# Fitting an antibody to an alanine-rich helix

Alanine gives a binder little to hold: a methyl group, no charge, and hydrogen bonding only through its backbone. This site, on a C_GCAxxG_C_C family protein from Akkermansiaceae, centers on an alanine-rich helix bordered by loops and charged residues. An antibody Fv has to cover that low, greasy surface while accommodating its polar rim.

Target sequence: MERIEQALATFRQKPLMYNCAQTVCAAFGREDLVESMASCGGGRAPEGTCGALYGAMQVMPEKSAALLAAFVAANGASTCRELKGCNRVPCQECVRRAASILVELGA

Starting Fv: VH: QVQLQQSGPELVRPGVSVKISCKGSGYTKELILDHWVKQSHAESLEWIGVIWPSLGLINYNQKFKDKATMTVDISSSTAYLELARLTSEDSAIYYCARYQLGDELYIYWGQGTLVTVSS VL: DIVMTQTPKFLLVSAGDKVTITCKASQSFSKWLTWYQQKPGQSPKLLIYYASKRATGVPDRFTGSGYGTDFTFTISTVQAEDLAVYFCQQLSSQPYTFGGGTKVEIK

Co-folded model of the target and the binder:
């Protein structure tokens, strides 16, 4: 819960201006991943994956299938194009859901 | 077999409602999501919706939003599917499928509940 | 909705033959594609998830592959007990649509 609130508070905030993937990684103590996630915002993650979901997959790569299944169950899709288009899920909500799923998986 | 136990077959008149139950071993620490699926005939499977009890989330296939209501009683580990204002088009086998998300994905299926709507 | 076009609809094969089933999506999605086996009178059983990952306890003769819009399911050496209808289902974008099924019969 507190990590989710911290993630939401830091998402796109000065001075760091973290994208979705960076925010999730940082919120879970993975500062080592933050630099590599810089190119994964705005639909630029592999296969157009939502950056928040992609970041969560880097935090717990052994649980990527579970993360994907749970994220799509909650948000309806896994790509930025789908989430912002037909499903109309804002980026902040994607961060909240990805972080929530990580907490439930024991991260 | 560790499976979900669904309520028995229903033979009902048009216009009434039916409520199908699906009981399993429990909603524990792991992520557990329940899906409902309609099988109208051997090669016609349709996803009805998913319910995620621990986060209180419910998403329906829009096709079924006015037909189906999914609920869960966490204390009894039982999911429910209610079908309203039944017509002959609703005659089918209805399955619950419980996704257990962990190190690996497990999907447990109920045995199916036959719903027959007769005039 | 993503339409899943599954081919062929029917296969009559001999024990020992290779079975190949394809599902083609009407639009690209992430990798979350599942394959199910439904034997006569039974509920579906998960064989493959995440396009290529075998579910626990599923024999090695069952494999899956693919990405984007083209997915393939293979039984390398079909056995008598493999008589079933096989379905794909995409779990990447709601509604989670199924292919039309492939009935496999053994001579």
């Amino acid at each position: 819960m507190e990590r989710i609130e911290q993630a939401l508070a830091t998402f796109r905030q000065k001075p760091l201006m973290y994208n979705c993937a960076q925010t999730v990684c940082a919120a879970f103590g993975r500062e080592d991943l933050v630099e590599s996630m810089a190119s994964c915002g705005g639909g630029r993650a592999p296969e157009g994956t939502c950056g928040a979901l992609y970041g969560a997959m880097q935090v717990m790569p052994e649980k990527s299938a579970a993360l994907l299944a749970a994220f799509v169950a909650a948000n309806g899709a896994s790509t930025c194009r789908e989430l912002k288009g037909c499903n109309r899920v804002p980026c902040q909500e994607c961060v909240r859901r990805a972080a929530s799923i990580l907490v439930e998986l024991g991260a | 077999q560790v499976q979900l136990q669904q309520s028995g077959p229903e033979l009902v008149r048009p216009g009434v409602s039916v409520k199908i139950s699906c009981k399993g071993s429990g909603y524990t620490k792991e992520l557990i999501l329940d899906h409902w699926v309609k099988q109208s005939h051997a090669e016609s499977l349709e996803w009805i919706g998913v319910i995620w009890p621990s986060l209180g989330l419910i998403n329906y296939n829009q096709k079924f939003k006015d037909k189906a209501t999914m609920t869960v009683d966490i204390s009894s580990s039982t999911a429910y599917l209610e079908l309203a204002r039944l017509t002959s088009e609703d005659s089918a086998i209805y399955y619950c499928a419980r996704y257990q998300l962990g190190d690996e994905l497990y999907i447990y299926w109920g045995q199916g509940t036959l719903v027959t709507v007769s005039s | 909705d993503i339409v899943m076009t599954q081919t062929p609809k029917f296969l009559l094969v001999s024990a020992g033959d290779k079975v190949t089933i394809t599902c083609k999506a009407s639009q690209s999605f992430s990798k979350w594609l599942t394959w199910y086996q439904q034997k006569p009178g039974q509920s579906p059983k998960l064989l493959i998830y995440y396009a290529s990952k075998r579910a626990t306890g599923v024999p090695d003769r069952f494999t899956g592959s693919g990405y984007g819009t083209d997915f393939t399911f293979t039984i390398s050496t079909v056995q008598a007990e493999d008589l079933a209808v096989y379905f794909c289902q995409q779990l990447s974008s709601q509604p989670y649509t199924f292919g039309g099924g492939t009935k496999v019969e053994i001579k």

All structures and binding changes here come from computation, not experiment. Numbering is sequential along each chain, and antibody residues are labeled heavy or light. Each round is compared with the baseline, the best design so far.

## The helix face and its rim

Round 1 pairs heavy N59F with light S93K. Heavy N59 hydrogen-bonds to the backbone of target A73, and light S93 to target E82. Predicted affinity decreases sharply, and the model cannot place the antibody reliably. Phenylalanine cannot make asparagine's hydrogen bond, a plausible cost, though either swap could be responsible.

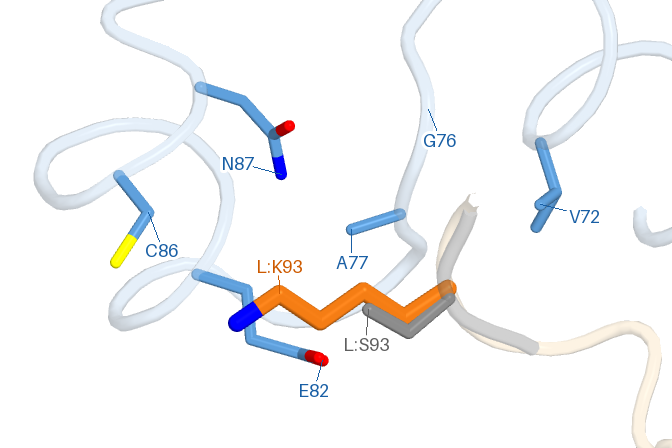
Light S93K laid onto the earlier pose near target E82, with the old side chain gray, the new one orange and target residues blue. Throughout, dashed lines are the polar contacts of just the one model drawn; the text goes by what most predictions agree on, which may be fewer bonds.

Round 2 makes heavy L101A and light S30Q. The leucine rests on target A66 and A70, while the serine grazes target E47. The variant underperforms in silico, with no dependable pose. Alanine may be too short to cover the helix, but its effect is entangled with the glutamine's.

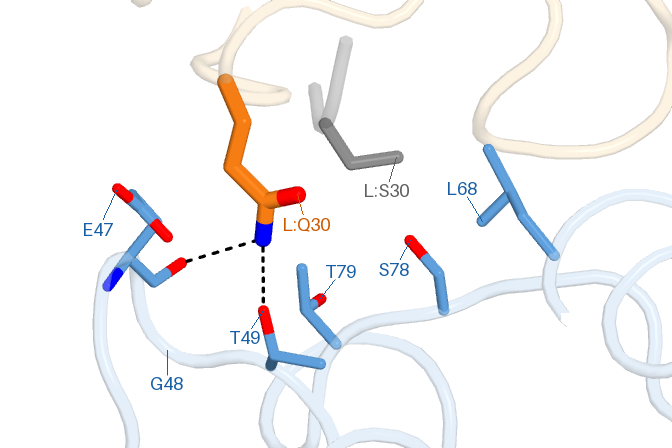
Light S30Q near target E47, L68 and S78.

Round 3 introduces heavy S54Y and light L91Y, where the old residues only brush target E104 and V72, respectively. Predicted affinity holds about level. Heavy Y54 finds no lasting partner. Light Y91 meets target L68, but light Y50 leaves that residue and light Q94 and Y96 lose some backbone bonding, so gains and losses may cancel.

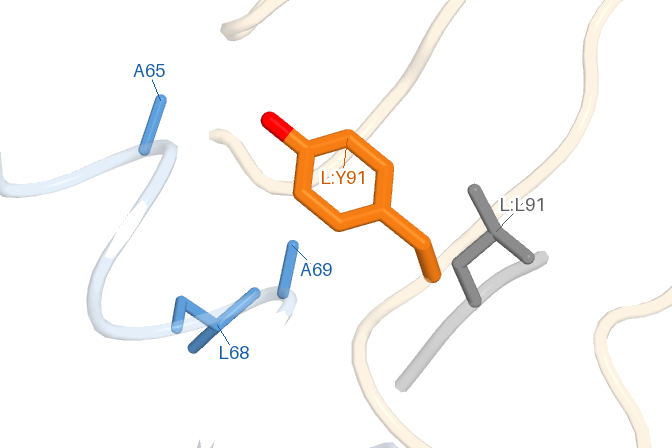
Light L91Y beside target A65, L68 and A69.

Round 4 combines heavy L55G, at a leucine skimming target R97 and E104, with heavy N59Y, at the asparagine bonded to target A73. The pair is predicted to destabilize the complex severely, and its placement is uncertain. An aromatic ring may fit poorly at heavy 59, although glycine could also loosen the loop.

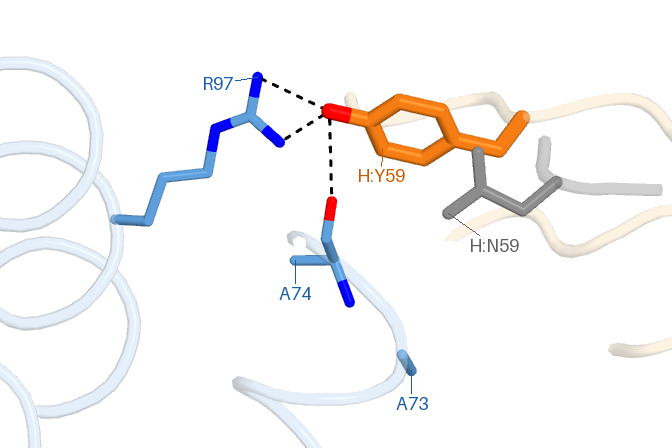
Heavy N59Y near target A73, A74 and R97.

Round 5 tests heavy L101R alone, replacing the leucine over target A66 and A70. Predicted affinity falls steeply, and no convincing pose emerges. The likely problem is burying a charge against methyl groups that cannot compensate for lost water.

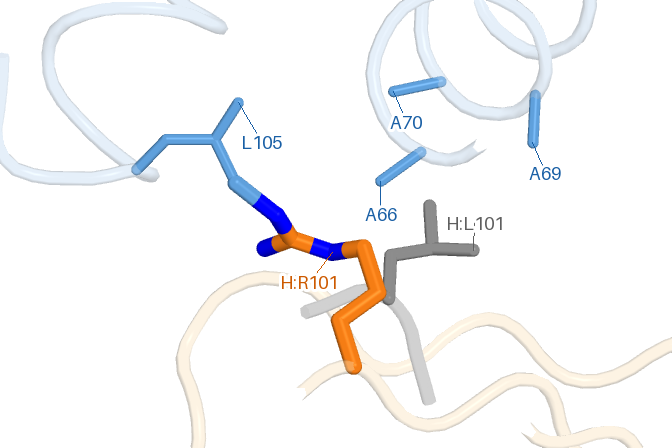
Heavy L101R with target A66, A69, A70 and L105.

## The heavy chain's first two loops

In round 6, heavy K29L replaces a lysine in marginal contact with target E104. Predicted binding is essentially unchanged. The leucine has no consistent target contact, suggesting that this position lies outside the working interface.

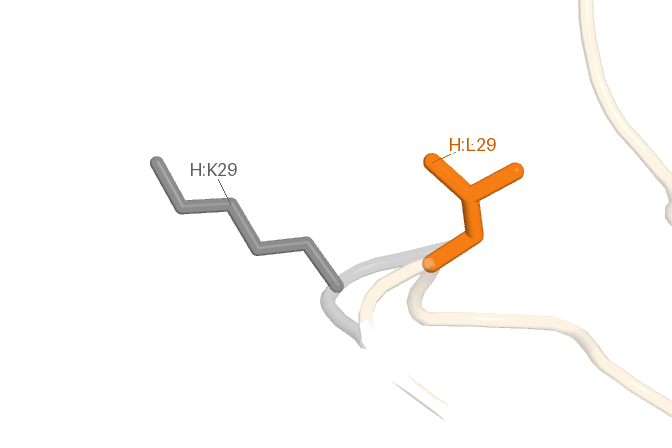
Heavy K29L, with no target residue near enough to draw.

Round 7 brings heavy L31R and heavy L57I. The first leucine lies against target E104 and L105, the second against target A74. The variant performs much like the baseline in silico. The arginine forms a salt bridge and a backbone hydrogen bond with target E104, and the isoleucine covers target A73 and A74. Exposed salt bridges compete with water, so this one may merely replace the packing given up.

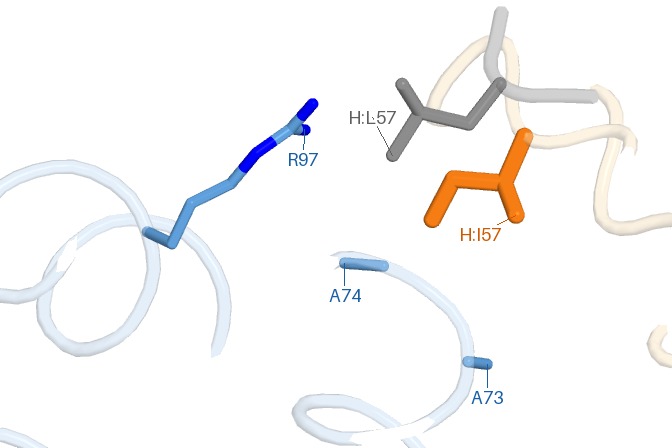
Heavy L57I next to target A73, A74 and R97.

Round 8 shortens the leucine on target A74 with heavy L57V. Predicted affinity increases, and this becomes the baseline. Valine keeps the contact, while heavy N59 gains a hydrogen bond to the target A74 backbone and heavy L55 reaches target S100. The smaller side chain probably lets the loop settle closer.

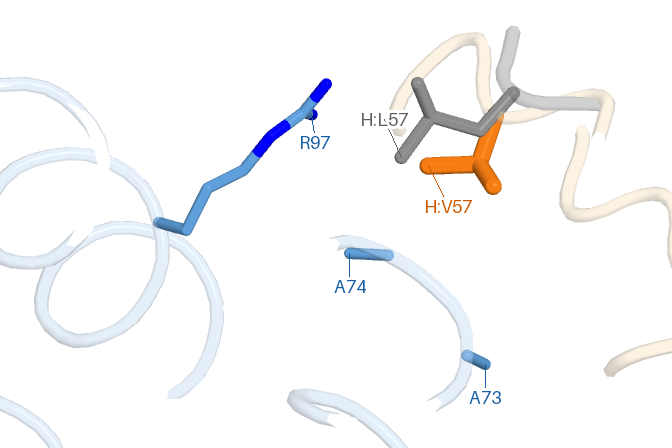
Heavy L57V next to target A73, A74 and R97.

Round 9 makes heavy L31F, enlarging the residue on target E104 and L105. This is predicted to impair binding. The ring retains only target E104, while heavy L55 leaves target S100 and heavy L101 leaves target A69. In this setting, the rigid ring seems to disturb the packing around it.

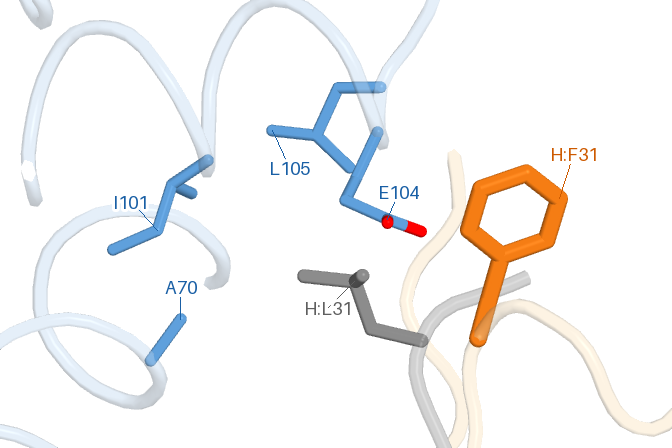
Heavy L31F among target A70, I101, E104 and L105.

## The light chain's third loop and its neighbors

In round 10, light S93G removes the hydroxyl bonded to target E82. Predicted affinity decreases. Glycine just brushes target V72 and G76, which suggests that a polar partner for the glutamate is worth having.

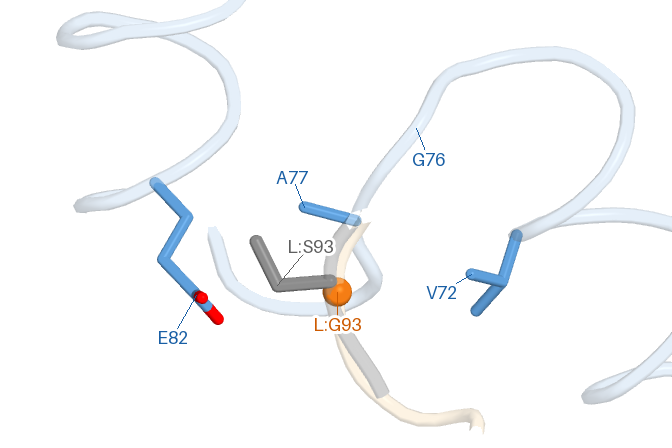
Light S93G near target V72, G76 and E82.

Round 11 joins heavy L101Q to light Y96F. The leucine covers target A66, A69 and A70; the tyrosine lies on target V72 and bonds to the backbone of target V72 and A73. The variant badly underperforms in silico and yields no trustworthy pose. A polar amide on the alanines and a missing hydroxyl are both possible causes.

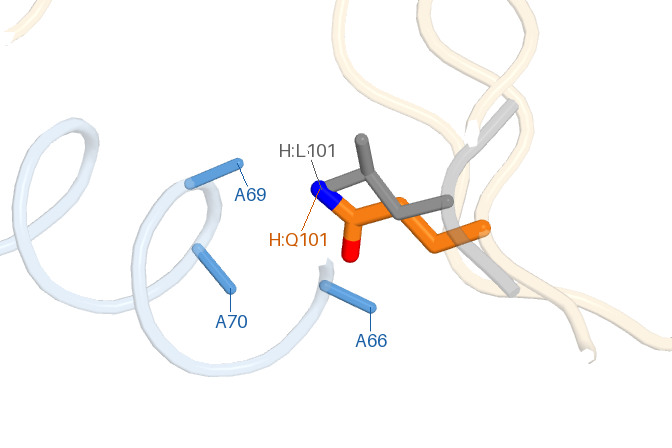
Heavy L101Q over target A66, A69 and A70.

Round 12 makes heavy G102Y and light S92R. The glycine grazes target K63 and A66, and the serine skims target V72 and G76 through S78. The swaps are predicted to destabilize the complex. The arginine hydrogen-bonds to target S78 and pairs with target E82, but the tyrosine adds little, and heavy L55 and light Y67 lose packing. Added bulk may shift the fit enough to outweigh the new bonds.

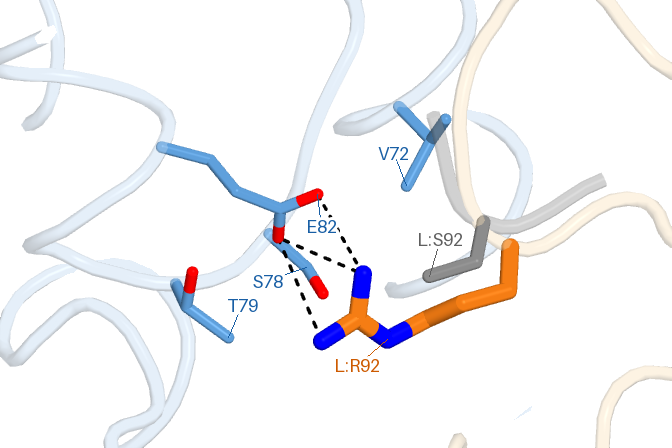
Light S92R beside target S78, T79 and E82.

Round 13 couples heavy L31F, at the leucine on target E104 and L105, with light S92G, at the serine skimming the target loop around S78. The combination outperforms the baseline in silico and replaces it. The ring now covers target I101, E104 and L105, and light W32 gains a hydrogen bond to the target A65 backbone. Since heavy L31F alone was unfavorable, glycine may permit a seating that suits the ring, though it is never tested by itself.

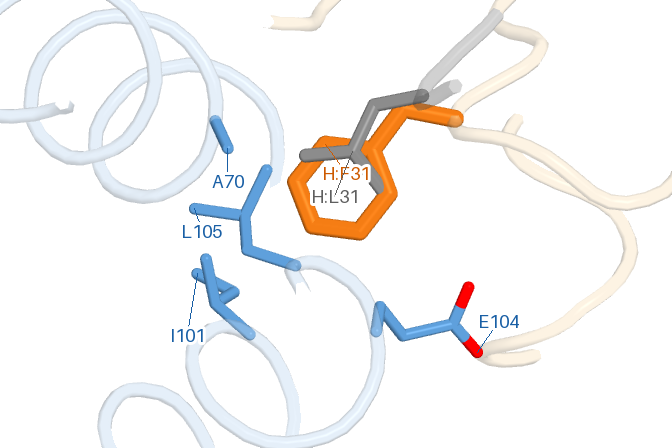
Heavy L31F among target A70, I101, E104 and L105.

Round 14 tries light Y50L and light G92W. The tyrosine rests on target A65, and the glycine lightly touches target V72, A77 and S78. Predicted affinity drops heavily. Tryptophan packs against target L68, S78 and T79, but the leucine scarcely reaches target A65 and light W32 loses its bond there. Crowding at one position, thinner coverage at the other, or both may be responsible.

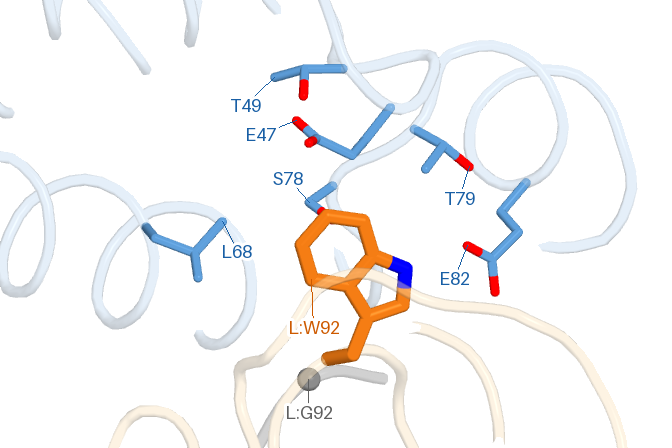
Light G92W near target L68, S78 and T79.

## The helix between the two chains

Round 15 combines heavy N59I and heavy L101W. The asparagine bonds to the backbone of target A73 and A74, and the leucine covers target A69 and A70. The pair is predicted to impair binding severely, leaving the pose unresolved. Isoleucine cannot supply those bonds, and tryptophan may be too large for this flat patch.

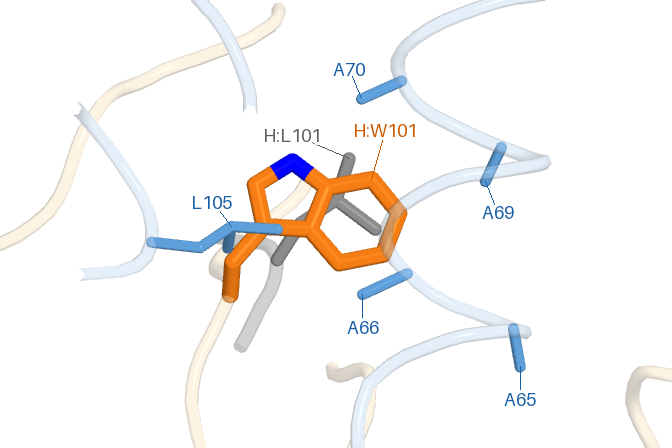
Heavy L101W over target A66, A69, A70 and L105.

Round 16 makes heavy L105F, at a residue with no stable target contact, and light S93R, at the serine bonded to target E82. The swaps are predicted to improve binding, and both enter the baseline. The phenylalanine reaches target A66 and A69, and the arginine forms a salt bridge with target E82. Either or both may outweigh the losses: heavy F31 leaves target E104 and L105, and heavy D103 separates from target K63.

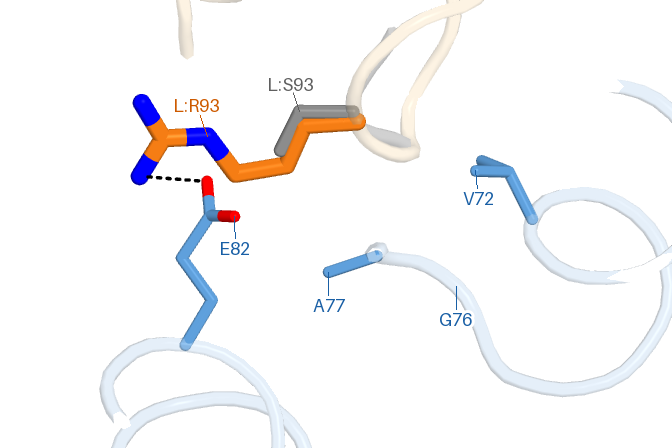
Light S93R near target V72, G76 and E82.

Round 17 pairs light S30Y with light Q94R. The serine has no regular partner, whereas the glutamine bonds to the backbone of target V72, A73 and G76. Predicted affinity decreases markedly. Arginine preserves those bonds and tyrosine reaches target E47, but heavy W52 and N59 lose their hold on target A74, and light Y67 its bond to target E47. These changes only partly explain so large a decline.

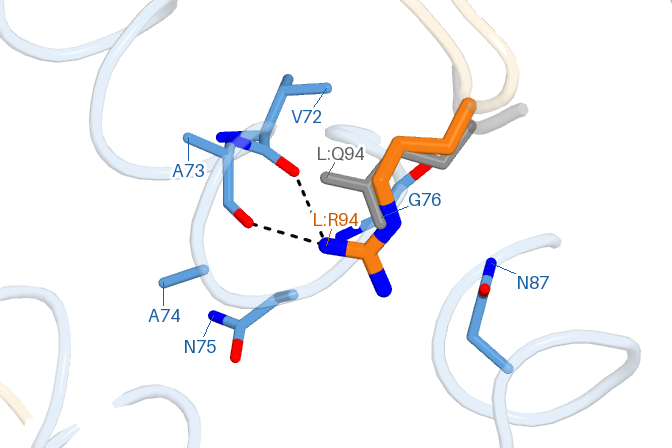
Light Q94R beside target V72, A73 and G76.

Round 18 isolates light Y96F, at the tyrosine that lies on target V72 and bonds to the target A73 backbone. Predicted affinity stays about the same, so the baseline stands. Phenylalanine packs on both residues, perhaps offsetting the lost bond. This points toward heavy L101Q as the problem in round 11, although the baseline then was different.

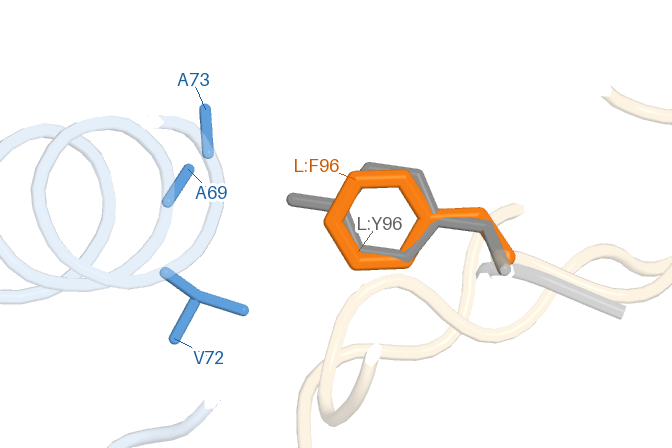
Light Y96F with target A69, V72 and A73.

## What this target wants

The best design comes from round 16 and carries heavy L31F, L57V and L105F with light S92G and S93R. It far outperforms the starting Fv in silico, with moderate confidence in the modeled interface.

Final Fv: VH: QVQLQQSGPELVRPGVSVKISCKGSGYTKEFILDHWVKQSHAESLEWIGVIWPSLGVINYNQKFKDKATMTVDISSSTAYLELARLTSEDSAIYYCARYQLGDEFYIYWGQGTLVTVSS VL: DIVMTQTPKFLLVSAGDKVTITCKASQSFSKWLTWYQQKPGQSPKLLIYYASKRATGVPDRFTGSGYGTDFTFTISTVQAEDLAVYFCQQLGRQPYTFGGGTKVEIK

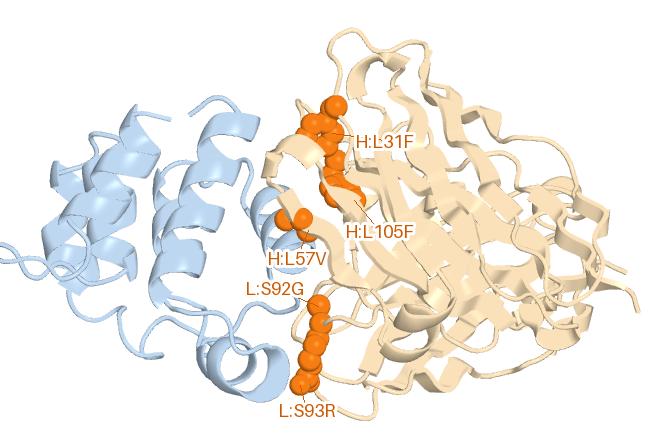
The final complex, with the target pale blue, the antibody pale orange and side chains that differ from the start as orange spheres.

The predictions favor fitted nonpolar cover for the target's alanines: leucine at heavy 101, a compact valine at heavy 57 and, as part of a paired swap, phenylalanine at heavy 105. Heavy W52 and light W32 provide broad contact throughout but are never varied. Light 96 accepts either tyrosine or phenylalanine.

The polar features appear to need precise partners. The favored design keeps heavy N59 and light Q94 on the backbone at the helix's end and faces target E82 with a hydrogen-bond donor, arginine, at light 93. Glycine at light 92 is favored in company with heavy F31.

The clearest things to avoid are arginine at heavy 101 and glycine at light 93. Paired swaps also caution against other replacements of heavy L101 or N59, and against bulk at light 92. On this shallow surface, a new contact seems to help only when the surrounding fit can accommodate it.